The starting design was a 73-residue minibinder set against a putative tRNA (cytidine(34)-2'-O)-methyltransferase from Prochlorococcus. All structures and effects on binding were predicted by computer, not measured.

Target sequence: MDKKIINKLSIALYEPRIPQNTGNIGRTCLAFDFDLHLILPLGFEINNKRLKRAGLDYWKYINLELHESFAHYSKFINPSRIIGFSKEGGIPLSKIEFQSNDSLLFGREDLGLPSHVKNKCDFMATIPMPGKSNSKNDNGVRSLNLSVACGIASFCSFNCLNHVEH

Starting binder sequence: VRVHLANPEIGRAFREAFARVRGPIDPLDAILLMQFARAVRGPRGPSREERRAVARVLRRYRIEDLLPVLLAR

Computed backbone of the complex, before any changes:
Amino acid sequence: MDKKIINKLSIALYEPRIPQNTGNIGRTCLAFDFDLHLILPLGFEINNKRLKRAGLDYWKYINLELHESFAHYSKFINPSRIIGFSKEGGIPLSKIEFQSNDSLLFGREDLGLPSHVKNKCDFMATIPMPGKSNSKNDNGVRSLNLSVACGIASFCSFNCLNHVEH
Amino acid sequence: VRVHLANPEIGRAFREAFARVRGPIDPLDAILLMQFARAVRGPRGPSREERRAVARVLRRYRIEDLLPVLLAR
């Protein structure tokens, strides 16, 4: 069977706050050969020891794009689709028909994506989480860790585009 | 690593400075320089520690002539 052409995707992080998440997502992008976009400002000071522990010393192999703002990212990625990820709604991940050069945009660990950014996405996606908290009070603060969410989305989108059978 | 800035003069200066660098630029250093440029234009300005860190990065790559551009409004 002929080798399938590997279609490229990108992960974009909107103003990420936690350096370990950013580092782990970088390793995920390296593993799937995805481009990585960082939309500034970052919520953490540059500390080489912490970032090296998060794996950033392997980042020389990543196609990294640094954007001063969302507007610059959006212009740069055009005409590719921007798919915004939110726990608060959107097309379930398993139902998305990913396309070559789609950019998967994830928000801040603390605030997610602001409304003006969501409005610029071509559509919103969500990772369904049917599990229930053991808390007596379900106040809606449950969510996946950013790097975990990115990992799940990366695997799913890669498989969709590259038609990898299990 | 590639850098995308709103101010075209600053963006050009980054591109020209980076082109003179022999070897790869550490992505962490690039991020530091971009965040410094934003801090200069922000309400509080860059911290003393950020100023020291930027100076070390600029010296490491021998692009100290970028500093006046980073500090310009």

The binder's first strand paired with a target strand, R2 and H4 making backbone hydrogen bonds along target L64, L66 and E68 while both side chains engaged target E65. The binder's second helix lay alongside. Its P27, L28, I31, L32 and M34 covered a largely hydrophobic surface that included target L40, I46, L56, W59 and L66, and its Q35 and R38 hydrogen-bonded to the target backbone.

In round 1, with A6E, P27E, I31V and M34Q, the binder was predicted to hold the target far less firmly than the starting design. The variant could not be placed reliably, so its contacts were unknown. Binder P27, I31 and M34 had rested on hydrophobic target residues, where a charged, a smaller and a more polar side chain would plausibly fit poorly. Binder A6 had bonded to target E68, which a glutamate might repel. No single edit could be blamed, and none was kept.

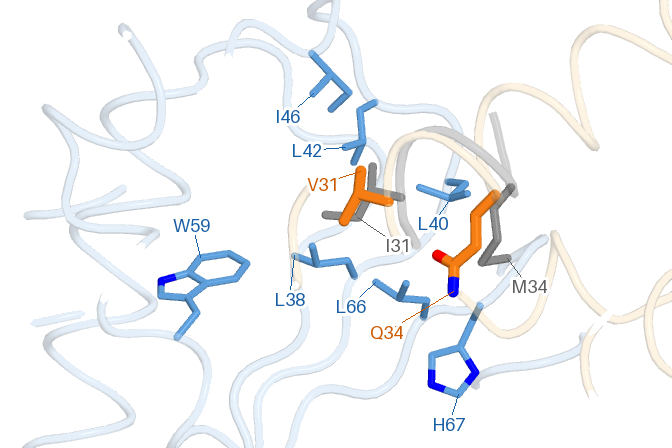
I31V and M34Q laid onto the starting pose, with old side chains gray, new ones orange and target residues, including L40, L42, I46 and L66, blue. Throughout, dashed lines are the polar contacts of just the one model drawn; a bond that most other predictions lack is treated as absent in the text.

In round 2, predicted binding strength for the E50Q variant seemed level with the current lead, still the starting design. Position 50, in the binder's third helix, made no lasting target contact as either glutamate or glutamine. The edit was set aside.

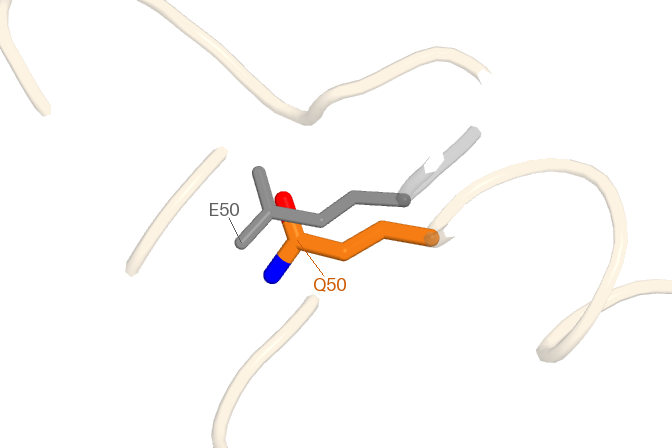
E50Q, with no target residue near enough to be drawn.

Carrying L28K in round 3, the binder was predicted to be much the same as the current lead. Lysine lay against target L51 and L56 as leucine had, presumably because its long hydrocarbon stem could stand in for a nonpolar side chain. Binder L5 gained a backbone hydrogen bond to target H72 without evident benefit, and L28 stayed.

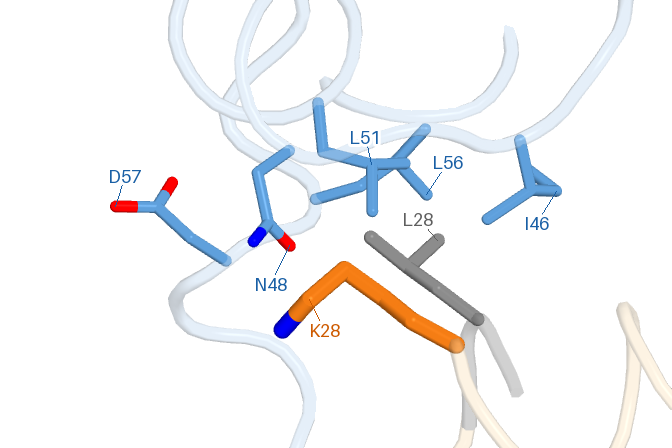
L28K beside target I46, L51 and L56.

If tested, the A37Y variant of round 4 would be expected to come out ahead of the current lead. Alanine at this second-helix position had made no regular contact, whereas the larger tyrosine just reached target E68. Binder I31 meanwhile lost its packing against target L42. The ring may have extended the edge of the interface, though so light a contact hardly explained the gain. A37Y was carried forward.

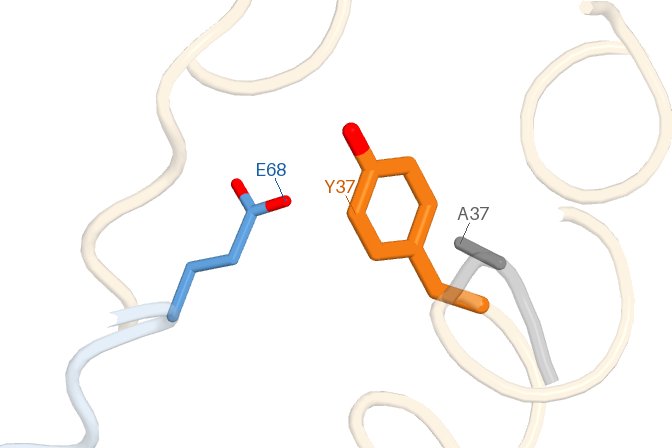
A37Y beside target E68.

In round 5, E50Q, now made alongside Y37, showed improved predicted binding and was kept. Again, neither residue held a steady contact. Removing a negative charge in the vicinity of target E45 might have eased repulsion, but the contacts did not reveal why this would matter now and not in round 2. The edit's value apparently depended on the design that received it.

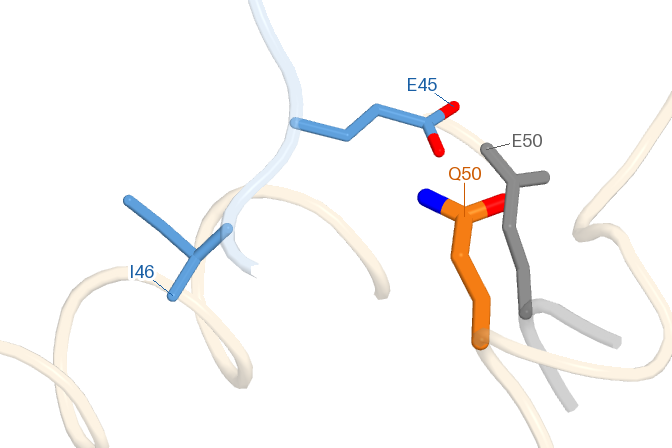
E50Q with target E45 and I46.

In the V57A variant of round 6, the binder's modelled hold on the target was essentially unchanged. Neither valine nor alanine at this third-helix position engaged the target, so shortening the side chain cost no contact. The edit was not adopted.

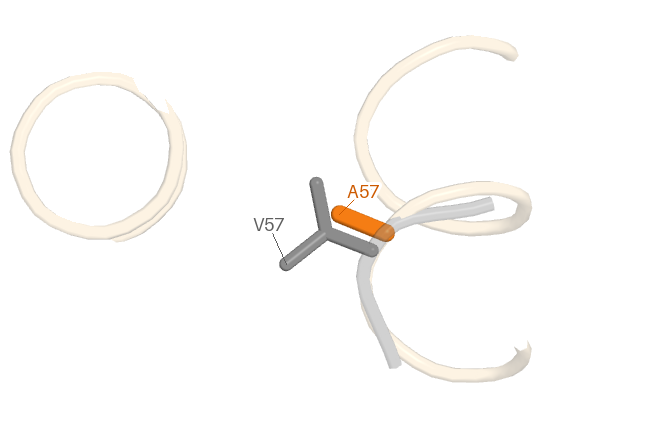
V57A, with no target residue within drawing range.

With R2Q in round 7, the binder was predicted to hold the target less firmly. Glutamine preserved the backbone hydrogen bonds to target L64 and L66 but lost arginine's packing against target E65. This suggested that a long, positive side chain beside that acidic residue added something beyond strand pairing. R2 was retained.

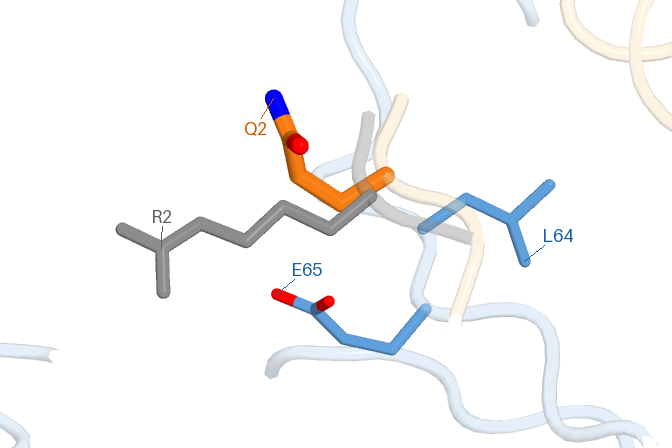
R2Q beside target L64 and E65.

In round 8, computed binding strength for the N7Q variant seemed lower than for the current lead. Neither amide side chain made a persistent target contact from this binder loop, and binder Y37 even gained packing against target E68. The contacts left the decline unexplained, and N7 stayed.

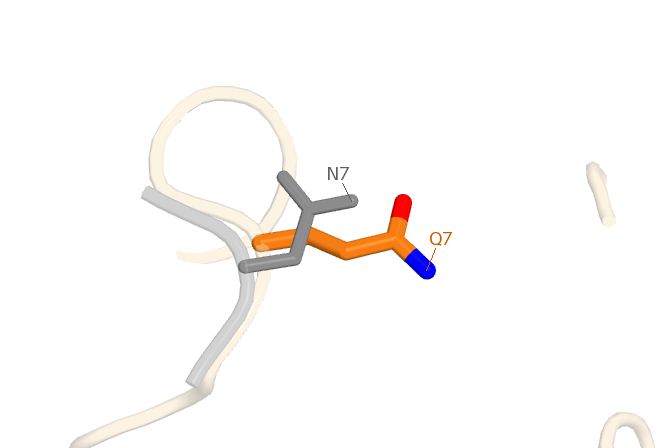
N7Q, with no target residue close enough to appear.

Carrying L5F, Y37A, V40A and A55R in round 9, the design was predicted to be a weaker binder than the current lead. Phenylalanine lay against target E68 as leucine had, and binder positions 40 and 55 had no stable contact before or after. Y37A removed the light touch on target E68 and undid the edit of round 4. That made it a reasonable suspect, although the others could have contributed. All four were discarded.

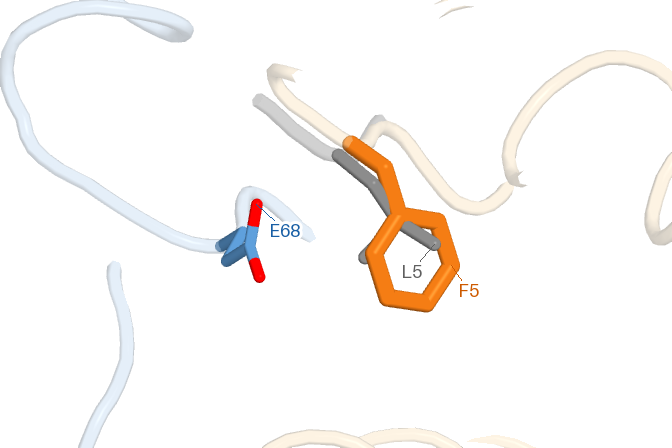
L5F beside target E68.

If tested, the L5P variant of round 10 would be expected to finish ahead of the current lead. Leucine had packed against target E68, whereas proline only grazed target E68 and H72. Elsewhere, binder Y37 gained a hydrogen bond to target E68, and both Y37 and binder R38 gained packing against it, while binder V1 lost contact with target L66. Proline restricts the backbone and may have set the loop after the strand in a shape that helped the helix meet the target. L5P joined the lead.

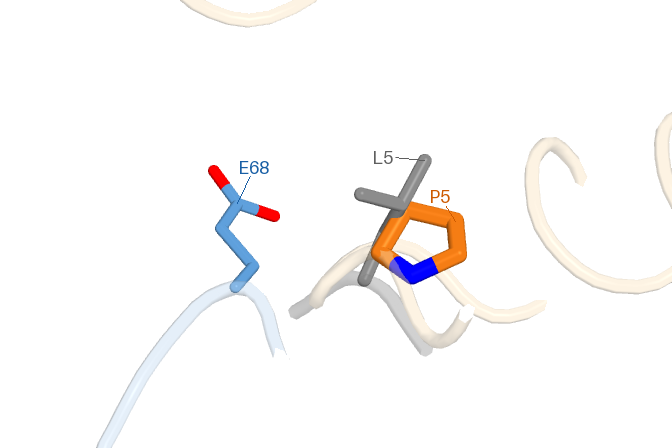
L5P beside target E68.

In round 11, the A53E variant showed about the same predicted binding as the current lead. Glutamate brushed target N48 from the third helix, where alanine had made no steady contact, but binder Y37 lost its hydrogen bond and packing with target E68. These changes either offset each other or mattered little, and the edit was left out.

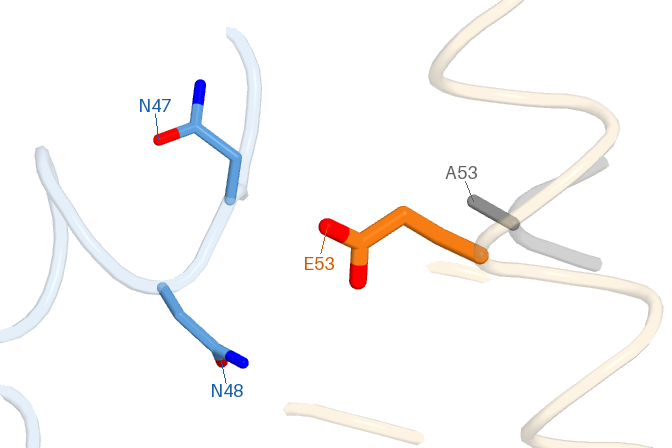
A53E near target N47 and N48.

In the R38W variant of round 12, the binder's predicted hold on the target was weaker. Arginine had packed against target L40, P41 and E68, and had formed both a salt bridge with that glutamate and a hydrogen bond to its backbone. Tryptophan kept only the packing against target L40 and P41. A large neutral ring apparently could not replace arginine's charge and hydrogen bonding, so R38 stayed.

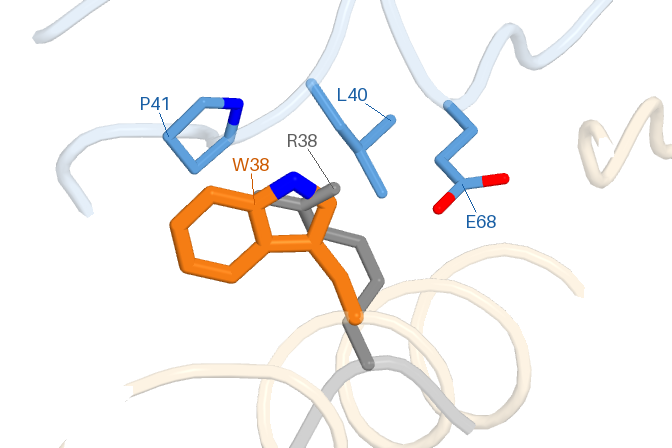
R38W with target L40, P41 and E68.

With A6T, R22P, A53E and V57A in round 13, the binder was predicted to hold the target more firmly. Threonine kept alanine's backbone hydrogen bond to target E68 and added a further hydrogen bond and packing there, as suits a small hydroxyl side chain beside a carboxylate. The other edited positions made no sustained contact. Binder Y37 lost its hydrogen bond and packing with target E68, and binder R38 lost its packing against target P41.

A6T offered the most direct explanation, since A53E and V57A had each been neutral alone. It was not isolated, however, and R22P might have helped by stiffening a loop. All four edits were carried forward.

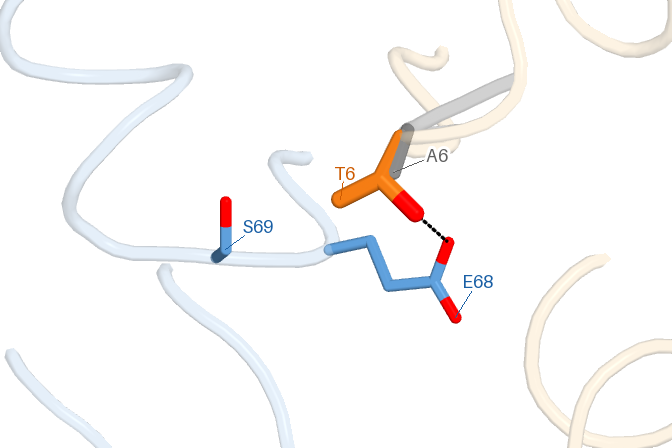
A6T beside target E68 and S69.

In round 14, modelled binding strength for the P27W variant seemed lower than for the current lead. Proline had sat against target W59, K60 and L64. Tryptophan kept W59 and L64 but exchanged K60 for target T22, and neighbouring binder L28 shifted from target L56 to K52. The bulky ring probably disturbed the seating of this end of the helix, and P27 was retained.

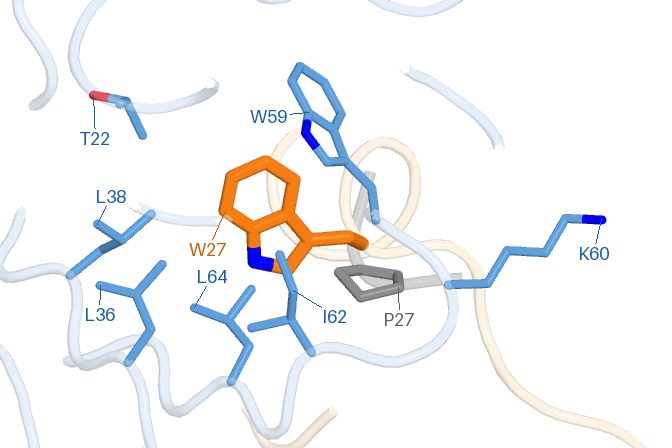
P27W among target T22, W59, K60 and L64.

Carrying P5F, T6A, Y37A and Q50E in round 15, the design was predicted to be a far weaker binder than the current lead. Phenylalanine skimmed target E68 and H72 as proline had. Alanine at position 6 kept the backbone bond to target E68 and gained contact with target H72, but lacked threonine's extra hydrogen bond and packing. The faint contacts of binder Y37 with target E68 and binder Q50 with target E45 disappeared.

Packing was both gained and lost elsewhere, and binder Q35 lost its hydrogen bond to the backbone of target I46. Each edit removed a residue acquired in a favorable round, but their shares of the loss could not be separated. None was kept.

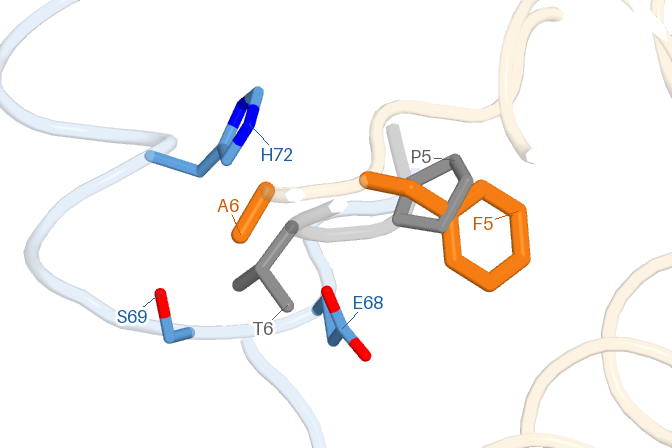
T6A and P5F with target E68, S69 and H72.

If tested, the Y37R variant of round 16 would be expected to fall behind the current lead. Despite its positive charge, arginine only grazed target E68, as tyrosine had. Binder R38 lost its salt bridge with that glutamate while gaining packing against target P41. Binder Q35 moved from target I46 to L42, and binder P27 lost contact with target L64. Adjacent arginines may have repelled each other and unsettled the helix. Y37 stayed.

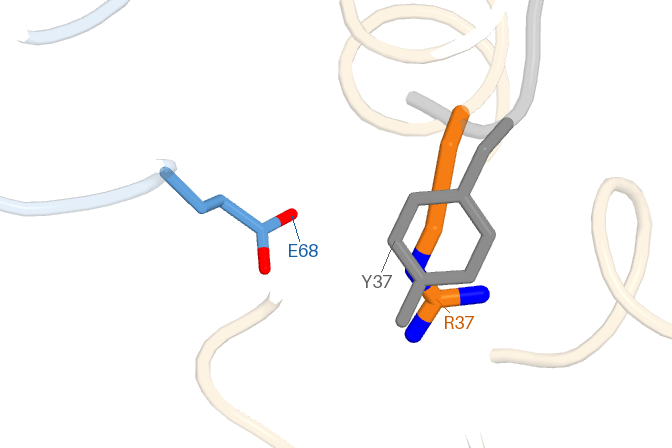
Y37R beside target E68.

The best design overall was the lead from round 13, which carried L5P, A6T, R22P, A37Y, E50Q, A53E and V57A. It was predicted to bind far better than the starting design, and its interface was modelled with confidence.

Final binder sequence: VRVHPTNPEIGRAFREAFARVPGPIDPLDAILLMQFYRAVRGPRGPSREQRREVARALRRYRIEDLLPVLLAR

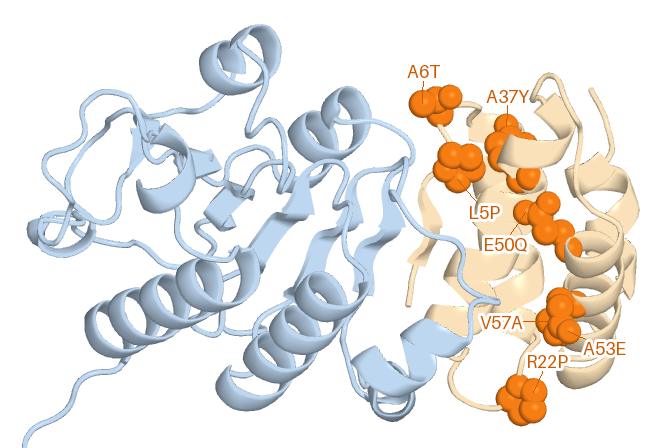
The final complex, with the target pale blue, the binder pale orange and the side chains that differ from the start shown as orange spheres.

Taken together, the predictions favored a binder that paired residues 2 to 4 with the target backbone from L64 to E68, with arginine at position 2 and histidine at position 4 engaging target E65. On the second helix, they favored compact P27 and nonpolar I31 and M34 over the target's hydrophobic surface, with Q35 bonding to its backbone. Position 28 accepted either leucine or lysine. Around target E68, the preferred binder residues were proline at 5, tyrosine at 37, a salt-bridging arginine at 38 and, on evidence from combined edits only, threonine at 6. Neutral glutamine at 50 was favored once Y37 was present.

The predictions disfavored replacing binder R2 with glutamine, placing tryptophan at 27 or 38, adding arginine at 37 and lengthening N7 to glutamine. The steepest predicted losses came from combined edits that either put charged and polar groups on the hydrophobic face of the helix or removed P5, T6, Y37 and Q50 together.